The target is phosphoserine phosphatase.

Target sequence: MHRISIVRRVEGGKEPAFSVASKLVTDDQLPAQLSRAHEIADGADVVLVPAPLARTTPKIVVMDVDSTFIEDEVIDLLAAEAGAAKKVAKVTEKAMRGELDFEESLRARVKTLKGLPEKVLDDVRAAVTPTGGAAELVSLVQSNGGRVGLVSGGFTQILAPLAEQFGITDYAANTLEISGGKVTGKVEGRVVDAKFKRRFLRQLCEDAGMPVEAAVAIGDGANDALMVQEAGLGIAFCPKPALAEVADATVSVRRLDAVWAAVTGRMN

Starting nanobody binder, numbered sequentially along the chain: QVQLVESGGGLVQVGGSLRLSCVVSGSISRINIMGWYRQAPGKRREMVADIFSNGEAGYAGSVKGRFTISRDNAKKTSYLQMNNVKPEDTGVYYCRLESGGAYWGQGTQVTVSS

In silico complex, binder last:
């Protein structure tokens, strides 16, 4: 049995912010029912949940952080504190023109943060806004015996306290190099790229004794593509076009508990 | 408390082989990442290889195909097998552990000579 879910935004600030309609279908019913679901959806999100995931609650959920688990891009918050917003925008423009690869772009942006007092990281942590439905999604997965992992191109100095706040023990991110109480403008250790995110997904699944086919992966951007393609269900969450093209489904409602609803057919 | 001790550094001929070891003492999480980094004089410390506790490894492009990282979870030890070494592989090699936090060893010198 597969699940077909339609996730629809509810406008006007009403609670709940979205609705879900779902149906379990057999293999024989799937082509006709999926076609009908797209007609009924009329532009709302259609999510096809494969048989292993459709029959239980998600036991492994791995998410990107910036613009997914949180509303923010941490590098932009840090750049604002450093007075470097224009410099970061210039690096972003170069990367968009293909003049910098992913790692070069990251290192160039981090360089603009040189001299930022470590104490300012506390202010950035306080400014970070979790995405609506983040707490709900984590609670629902964990209370049903599942595990949540966070893997981020952002920074562990911001991510670690956030993850602890949500009771998430499985997380990985880049590390800002700190010396003499200040950001040095360098990344310490390895860079979290798309291949790293896929390896993190595999590690979490193996530690849980589950195949990647049992995992849900959620992201928004191109550096999530390998992880999203590897998981049993890869969700592009309010995504950039590059990820939407390769993901199994898109959720365009800015609520993370909409992913729970899509997978389980239940709002809670 | 967590401590990391590297060993196996030394002098090696161009094209030769060397094996580095890093032993971790103290309590570590079940999910952790062990890694090897190197620093040549006047350059930044750069990643060489890392390995998740499940054995999934990653490599810098400059060493891929020549170096192999492995680990023995029972001994809490990582190994870096360096084959077909080049002069540019000369530097201080540091092990790193990610287990709740980040920990570094003191480093071991590798010198590649002709």
């Amino acid at each position: 049995m597969h699940r077909i879910s339609i996730v629809r935004r509810v406008e006007g600030g009403k609670e709940p912010a979205f609705s879900v309609a779902s149906k379990l279908v057999t293999d024989d019913q799937l082509p006709a029912q999926l076609s009908r679901a797209h007609e009924i959806a009329d532009g709302a999100d259609v999510v096809l949940v494969p048989a292993p995931l459709a029959r239980t609650t998600p036991k492994i959920v791995v998410m990107d952080v910036d613009s997914t688990f949180i509303e923010d891009e941490v590098i932009d918050l840090l750049a604002a504190e450093a007075g470097a917003a224009k410099k970061v925008a210039k690096v972003t423009e170069k990367a968009m023109r293909g003049e910098l690869d992913f790692e070069e772009s990251l290192r160039a942006r981090v360089k603009t943060l040189k001299g930022l007092p470590e104490k300012v990281l506390d202010d950035v942590r306080a400014a970070v806004t979790p995405t609506g439905g983040a707490a709900e999604l984590v609670s629902l997965v964990q209370s049903n015996g599942g595990r949540v992992g966070l893997v981020s191109g952002g920074f562990t100095q911001i991510l670690a306290p956030l993850a602890e706040q949500f009771g998430i023990t499985d997380y990985a991110a880049n590390t800002l190099e700190i010396s003499g109480g200040k950001v040095t403008g360098k990344v310490e250790g390895r860079v979290v790229d798309a291949k790293f995110k896929r390896r993190f997904l595999r590690q979490l699944c193996e530690d849980a004794g589950m195949p990647v086919e049992a995992a849900v992966a959620i992201g928004d951007g191109a550096n999530d593509a390998l992880m999203v393609q590897e998981a049993g269900l890869g969700i592009a969450f309010c995504p950039k076009p590059a990820l939407a093209e390769v993901a199994d489904a898109t959720v365009s409602v800015r609520r993370l508990d909409a992913v729970w609803a899509a997978v389980t057919g239940r709002m809670n | 408390q967590v401590q990391l001790v590297e060993s196996g550094g030394g002098l090696v001929q161009v094209g030769g082989s060397l094996r580095l070891s890093c032993v971790v003492s103290g309590s570590i999480s079940r999910i952790n990442i062990m890694g090897w980094y190197r620093q040549a004089p006047g350059k930044r410390r750069e990643m060489v290889a890392d390995i998740f506790s499940n054995g999934e490894a990653g490599y810098a492009g400059s060493v891929k195909g020549r170096f192999t990282i492995s680990r023995d979870n029972a001994k809490k030890t990582s190994y870096l097998q360096m084959n077909n070494v080049k002069p540019e592989d000369t530097g201080v090699y540091y092990c790193r552990l990610e287990s709740g936090g980040a920990y570094w060893g003191q480093g071991t010198q590798v010198t590649v000579s002709s």

Every structure and binding outcome described here is a computational prediction, not a measurement.

Problem: Would R96Q, in the binder's CDR3, tighten or loosen the grip on the target?

Solution: Loosen it greatly, the prediction says. R96 sits near the target's R190, so removing its positive charge might seem to relieve a repulsion. Yet with glutamine the binder has no reliable placement, a result the starting contacts do not explain. The starting design remains the template, the design on which each change is tried.

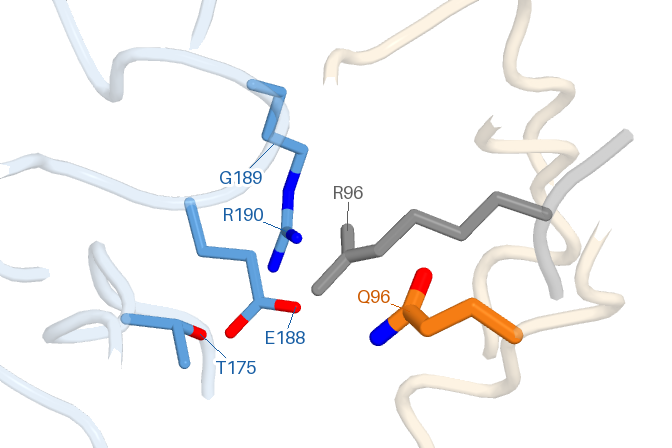
R96Q near the target's E188, G189 and R190, with the old side chain gray, the new one orange and target residues blue. Here and below, any dashes link polar atoms that lie close in one sampled model; the text goes by what most predictions agree on, which may be fewer bonds.

Problem: Would F52L, in CDR2, leave the binder binding any differently from the template?

Solution: Yes, far more weakly in the prediction. The F52 ring rests against the target's helical residues F196, R199, F200 and Q203, and with leucine the binding position becomes uncertain. Leucine is hydrophobic too, but probably cannot cover this patch as a broad, flat ring does.

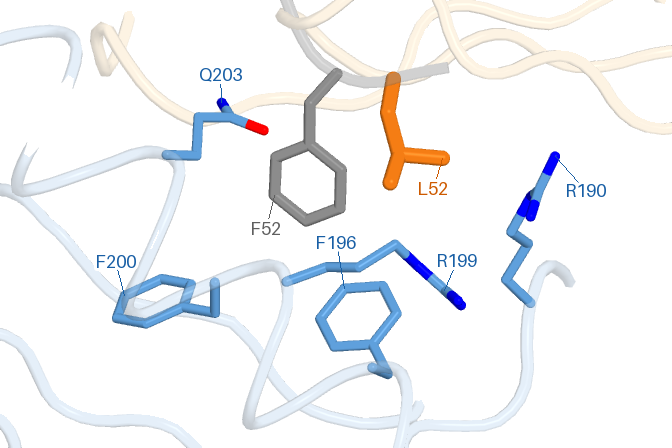
F52L beside the target's F196, R199, F200 and Q203.

Problem: True or false: I31N/F52Y would cost the binder some of its binding.

Solution: True, much of the predicted binding is lost. I31, in CDR1, lies against the target's Q203 and D207, while F52 covers the aromatic patch. Both changes add polar groups that may be costly to bury. No dependable complex emerges, and either change could be responsible.

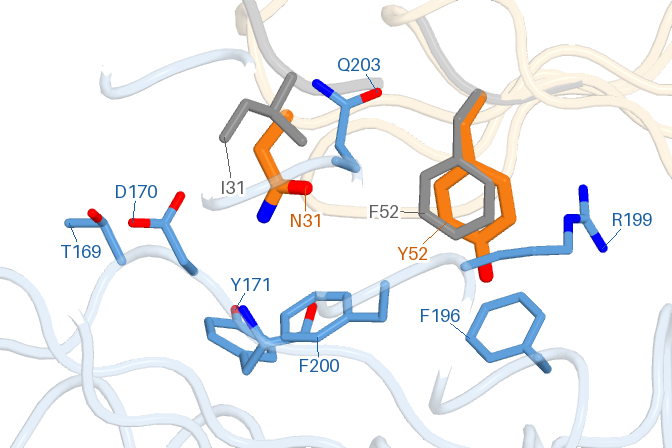
F52Y/I31N laid onto the template's pose, with the target's F196, R199, F200 and Q203.

Problem: Is I33Y/I51D neutral as far as binding goes?

Solution: No, it is predicted to be detrimental. I33, in CDR1, contacts the target's F196, and I51, in CDR2, only grazes the target's R199. The variant's placement is unclear. Tyrosine may crowd F196, or aspartate may unsettle a normally hydrophobic position in the nanobody fold; the trial cannot separate the two.

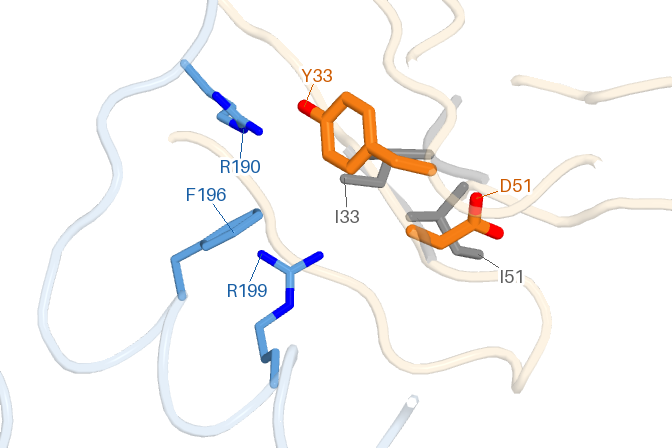
I33Y/I51D near the target's R190, F196 and R199.

Problem: Briefly: F52L/N54D and binding?

Solution: Predicted binding is severely impaired. N54, in CDR2, hydrogen-bonds to the target's E206 and, through the backbone, to its Q203. Aspartate would lose the amide hydrogen donor and face E206 with a like charge. The binder finds no convincing position, but F52L does that alone, so the cost of N54D is unknown.

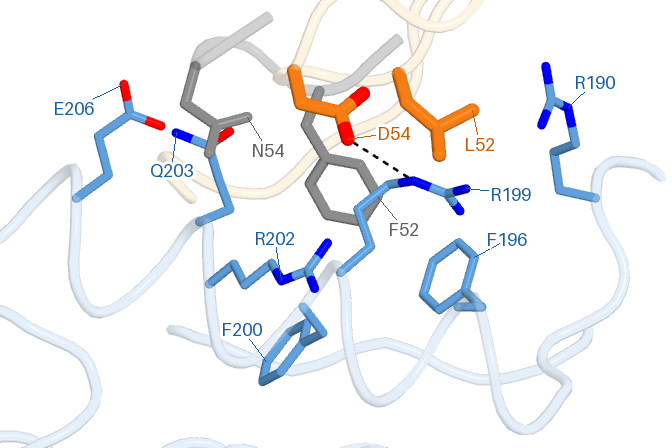
F52L/N54D with the target's F196, F200, Q203 and E206.

Problem: Would D50Q/N54R, both in CDR2, tighten or loosen the grip?

Solution: Loosen it sharply, as modelled. D50 forms a salt bridge with the target's R199, which neutral glutamine cannot keep. Arginine at 54 could in principle pair with the target's E206, but may be too long to preserve asparagine's close hydrogen bonds. The resulting complex is too uncertain to say which matters.

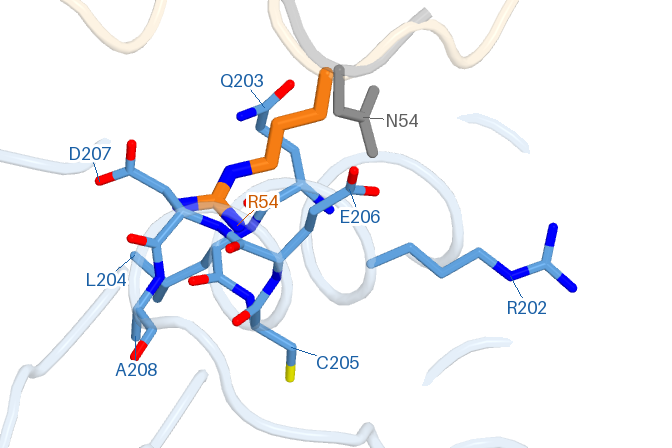
N54R laid onto the template's pose, near the target's Q203, E206 and D207.

Problem: Would I33V/S53L leave the binder binding any differently from the template?

Solution: Yes, it is expected to bind much more weakly. Valine shortens the side chain that reaches the target's F196. Leucine removes the hydroxyl with which S53, in CDR2, hydrogen-bonds to the target's Q203. Either loss might explain why the binder no longer settles in a clear position.

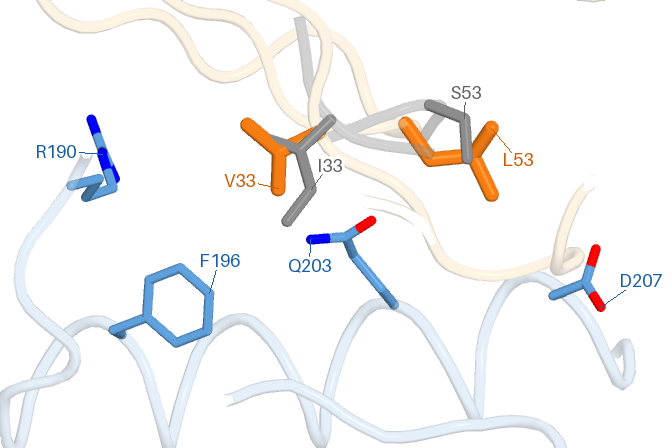
S53L/I33V near the target's F196, Q203 and D207.

Problem: True or false: E56Y, in CDR2, would cost the binder some of its binding.

Solution: True, and the predicted loss is large. E56 makes a salt bridge with the target's R202 and a backbone hydrogen bond with its R199. With tyrosine, no trustworthy pose is found. An aromatic ring can stack on arginine, but here it apparently cannot replace a negative charge.

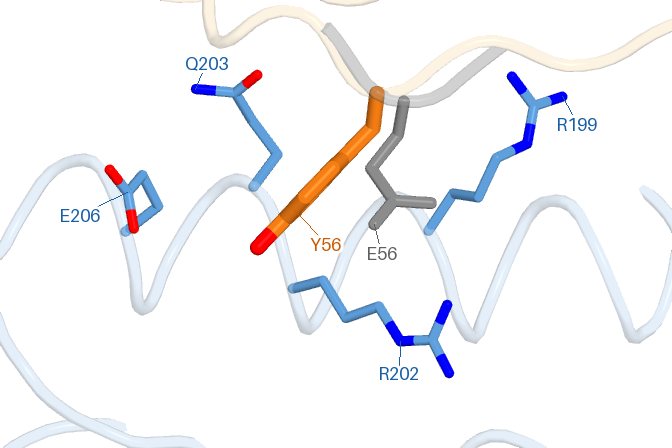
E56Y beside the target's R199 and R202.

Problem: Is G58S/G100R neutral as far as binding goes?

Solution: No, it is predicted to be highly beneficial. At CDR2 position 58, serine brushes the target's R199 just as glycine does. In CDR3, G100 has no lasting contact, whereas R100 lightly touches the target's T169 and Y171. The binder's R96 and framework W104 also come to lie against the target's loop residue G189.

Replacing flexible glycines may steady the binder and seat it better on that loop, though neither change can be credited alone. Both are carried forward in the new template.

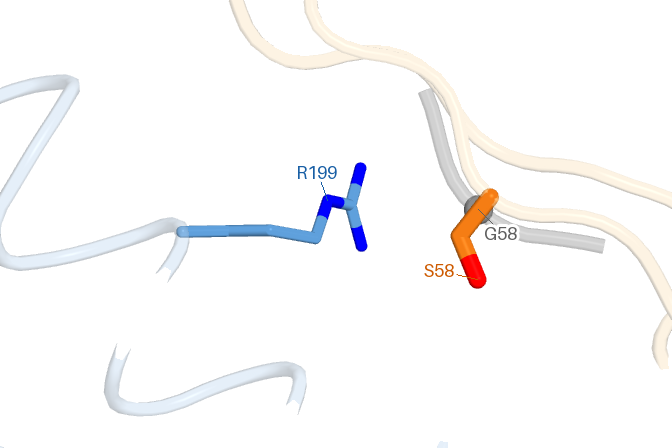
G58S beside the target's R199.

Problem: Briefly: I33M and binding?

Solution: It greatly impairs predicted binding. Methionine keeps isoleucine's contact with the target's F196 and also reaches its R190, while the binder's R96 gains a salt bridge with the target's E188. These added contacts do not explain the loss. Together with the tyrosine and valine trials, though each has a second change, the result suggests that isoleucine's particular shape suits this site.

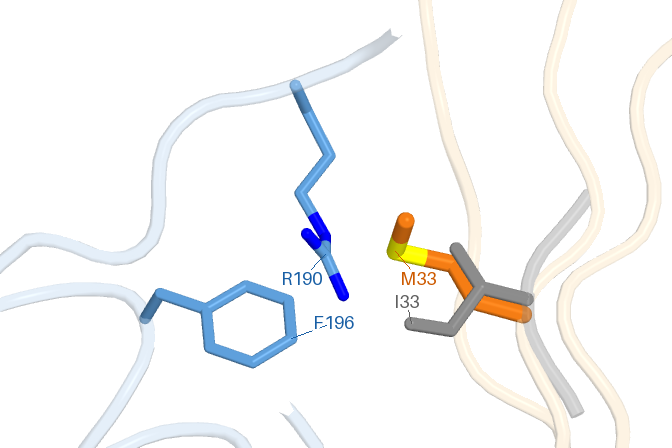
I33M with the target's R190 and F196.

Problem: Would F52P tighten or loosen the grip?

Solution: Loosen it considerably, according to the prediction. Proline removes the aromatic ring from the target's F196, R199, F200 and Q203, and the binder's location becomes doubtful. As with leucine, lost coverage is a likely cause, and proline may also distort the CDR2 backbone.

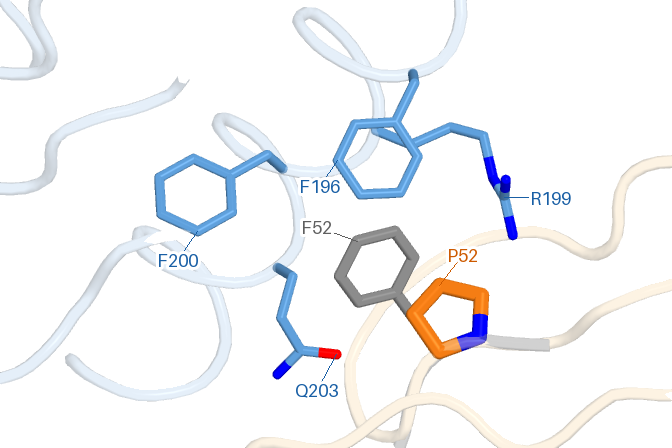
F52P laid onto the template's pose, facing the target's F196, R199, F200 and Q203.

Problem: Would N54R/R96Y leave the binder binding any differently from the template?

Solution: Yes, modelled binding is far weaker. The changes replace N54, hydrogen-bonded to the target's Q203 and E206, and R96, which now rests on the target's G189. Both the helix and loop contacts are therefore at risk. No well-defined complex results, and the blame cannot be divided.

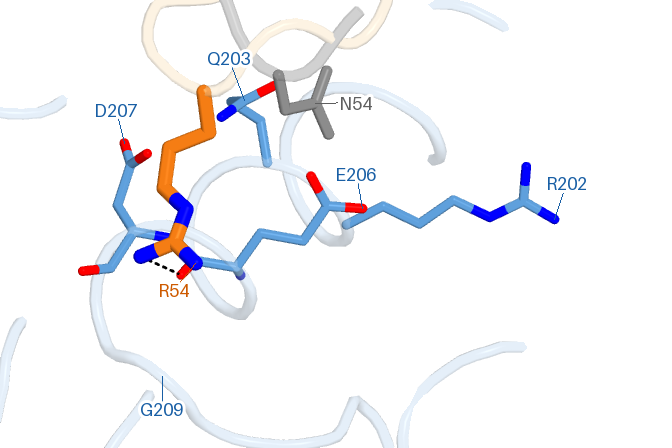
N54R near the target's R202, Q203, E206 and D207.

Problem: True or false: S58A/R96Q would cost the binder some of its binding.

Solution: True, predicted binding falls steeply. Alanine still grazes the target's R199, but Q96 loses arginine's contact with the target's G189 and makes no lasting replacement. Elsewhere, the binder's I31 trades the target's D207 for F200, its E98 leans on the target's R190, and its R30 approaches the target's like-charged R147. R96Q is the likelier cause, given its earlier effect alone, though S58A may contribute.

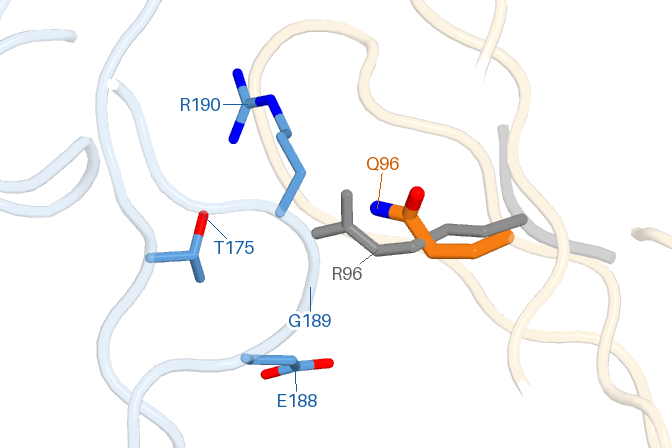
R96Q near the target's E188, G189 and R190.

Problem: Is R96F neutral as far as binding goes?

Solution: No, it is computed to be very detrimental. Arginine lies along the target's G189, while phenylalanine leaves the binder without a credible placement. Glutamine, tyrosine and phenylalanine all appear in weaker variants, suggesting that this site needs arginine's reach, its charge or both.

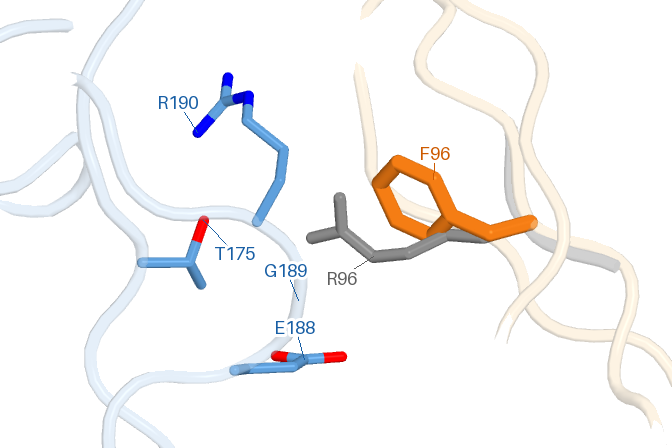
R96F laid onto the template's pose, near the target's E188, G189 and R190.

Problem: Briefly: S58D and binding?

Solution: It improves predicted binding. Aspartate, like serine, makes only glancing contact with the target's R199, and no new salt bridge appears. The gain may come from longer-range attraction between the added negative charge and that arginine. D58 joins R100 in the new template.

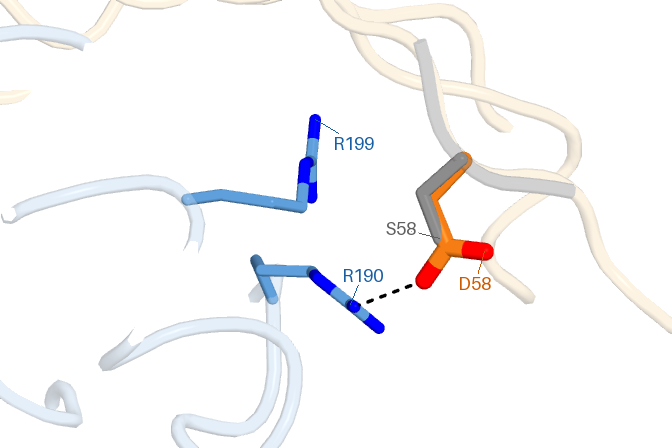
S58D near the target's R190 and R199.

Problem: Would R30Q/D58R tighten or loosen the grip?

Solution: Loosen it a great deal, by prediction. R30, in CDR1, forms a salt bridge with the target's D207, which glutamine cannot maintain. D58R reverses the charge beside the target's R199. The pose becomes unreliable, and lost attraction, new repulsion or both could be the reason.

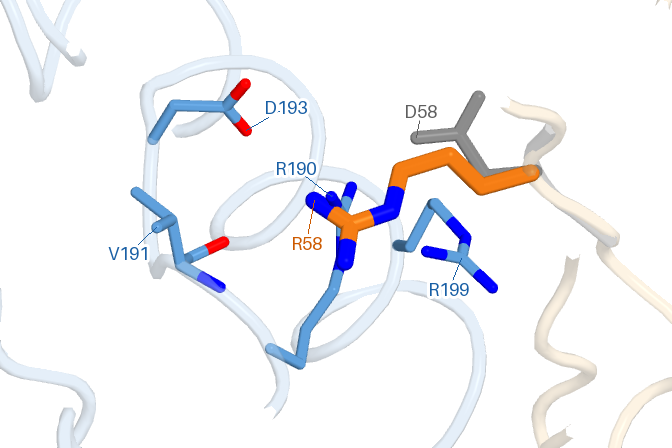
D58R laid onto the template's pose, near the target's R190, D193 and R199.

Problem: Would F52D/N54S leave the binder binding any differently from the template?

Solution: Yes, much more weakly in the model. Aspartate puts a small, charged group where the F52 ring meets the target's F196 and F200, and serine may fall short of the hydrogen bond from N54 to the target's E206. Where the binder sits is left unresolved. The loss fits the other replacements of F52, although N54S may share in it.

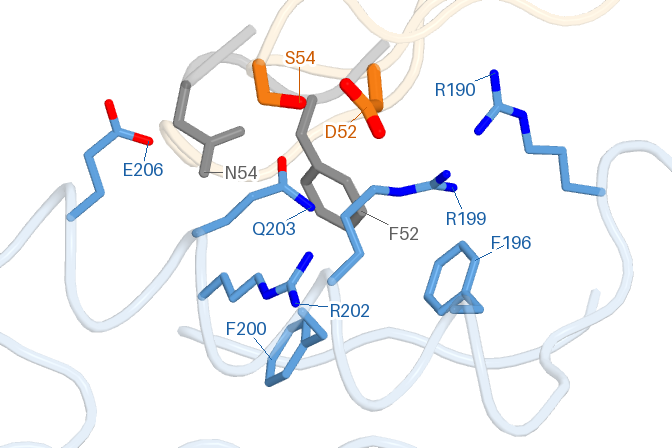
F52D/N54S with the target's F196, F200, Q203 and E206.

The best design overall carries G58D/G100R relative to the start. It has a confidently modelled interface and is predicted to bind far better than the starting nanobody.

Final sequence: QVQLVESGGGLVQVGGSLRLSCVVSGSISRINIMGWYRQAPGKRREMVADIFSNGEADYAGSVKGRFTISRDNAKKTSYLQMNNVKPEDTGVYYCRLESRGAYWGQGTQVTVSS

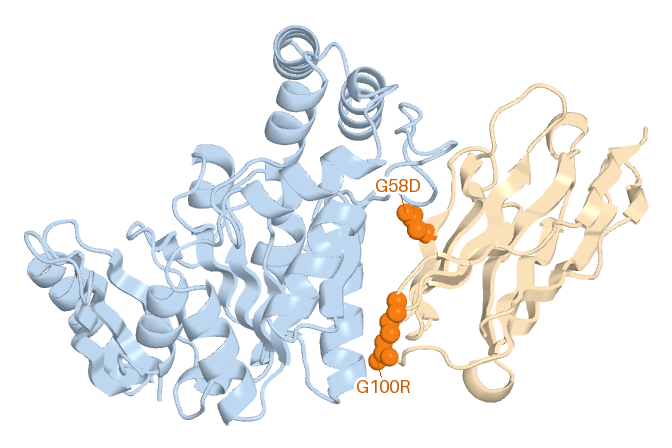
The final complex, with the target pale blue, the binder pale orange and the side chains that differ from the start as orange spheres.

What does this target want from a binder? On its helical face, the predictions favor phenylalanine at binder position 52, covering the target's F196, R199, F200 and Q203, and isoleucine at 33 against F196. The binder's I31 adds contact with the target's Q203, L204 and D207.

Around that core, they favor complementary charges: the binder's D50 and D58 near the target's R199, its E56 with the target's R202, and its R30 with the target's D207. The binder's small polar S53 and N54 supply hydrogen bonds to the target's Q203 and, from N54, to E206. The evidence for keeping R30, I31, D50, S53 and N54 is less direct, because they are only changed in pairs.

At the target's E188–R190 loop, the predictions favor arginine at binder position 96 against G189, alongside framework Y37 and W104, which hydrogen-bond to the target's R190 backbone and E188 respectively. The binder's R100 belongs to the favored design, though its separate contribution is unknown.

The predictions argue against replacing the binder's F52 or R96, putting methionine at 33, giving up the acid at 56 and, less certainly, placing a positive charge at 58.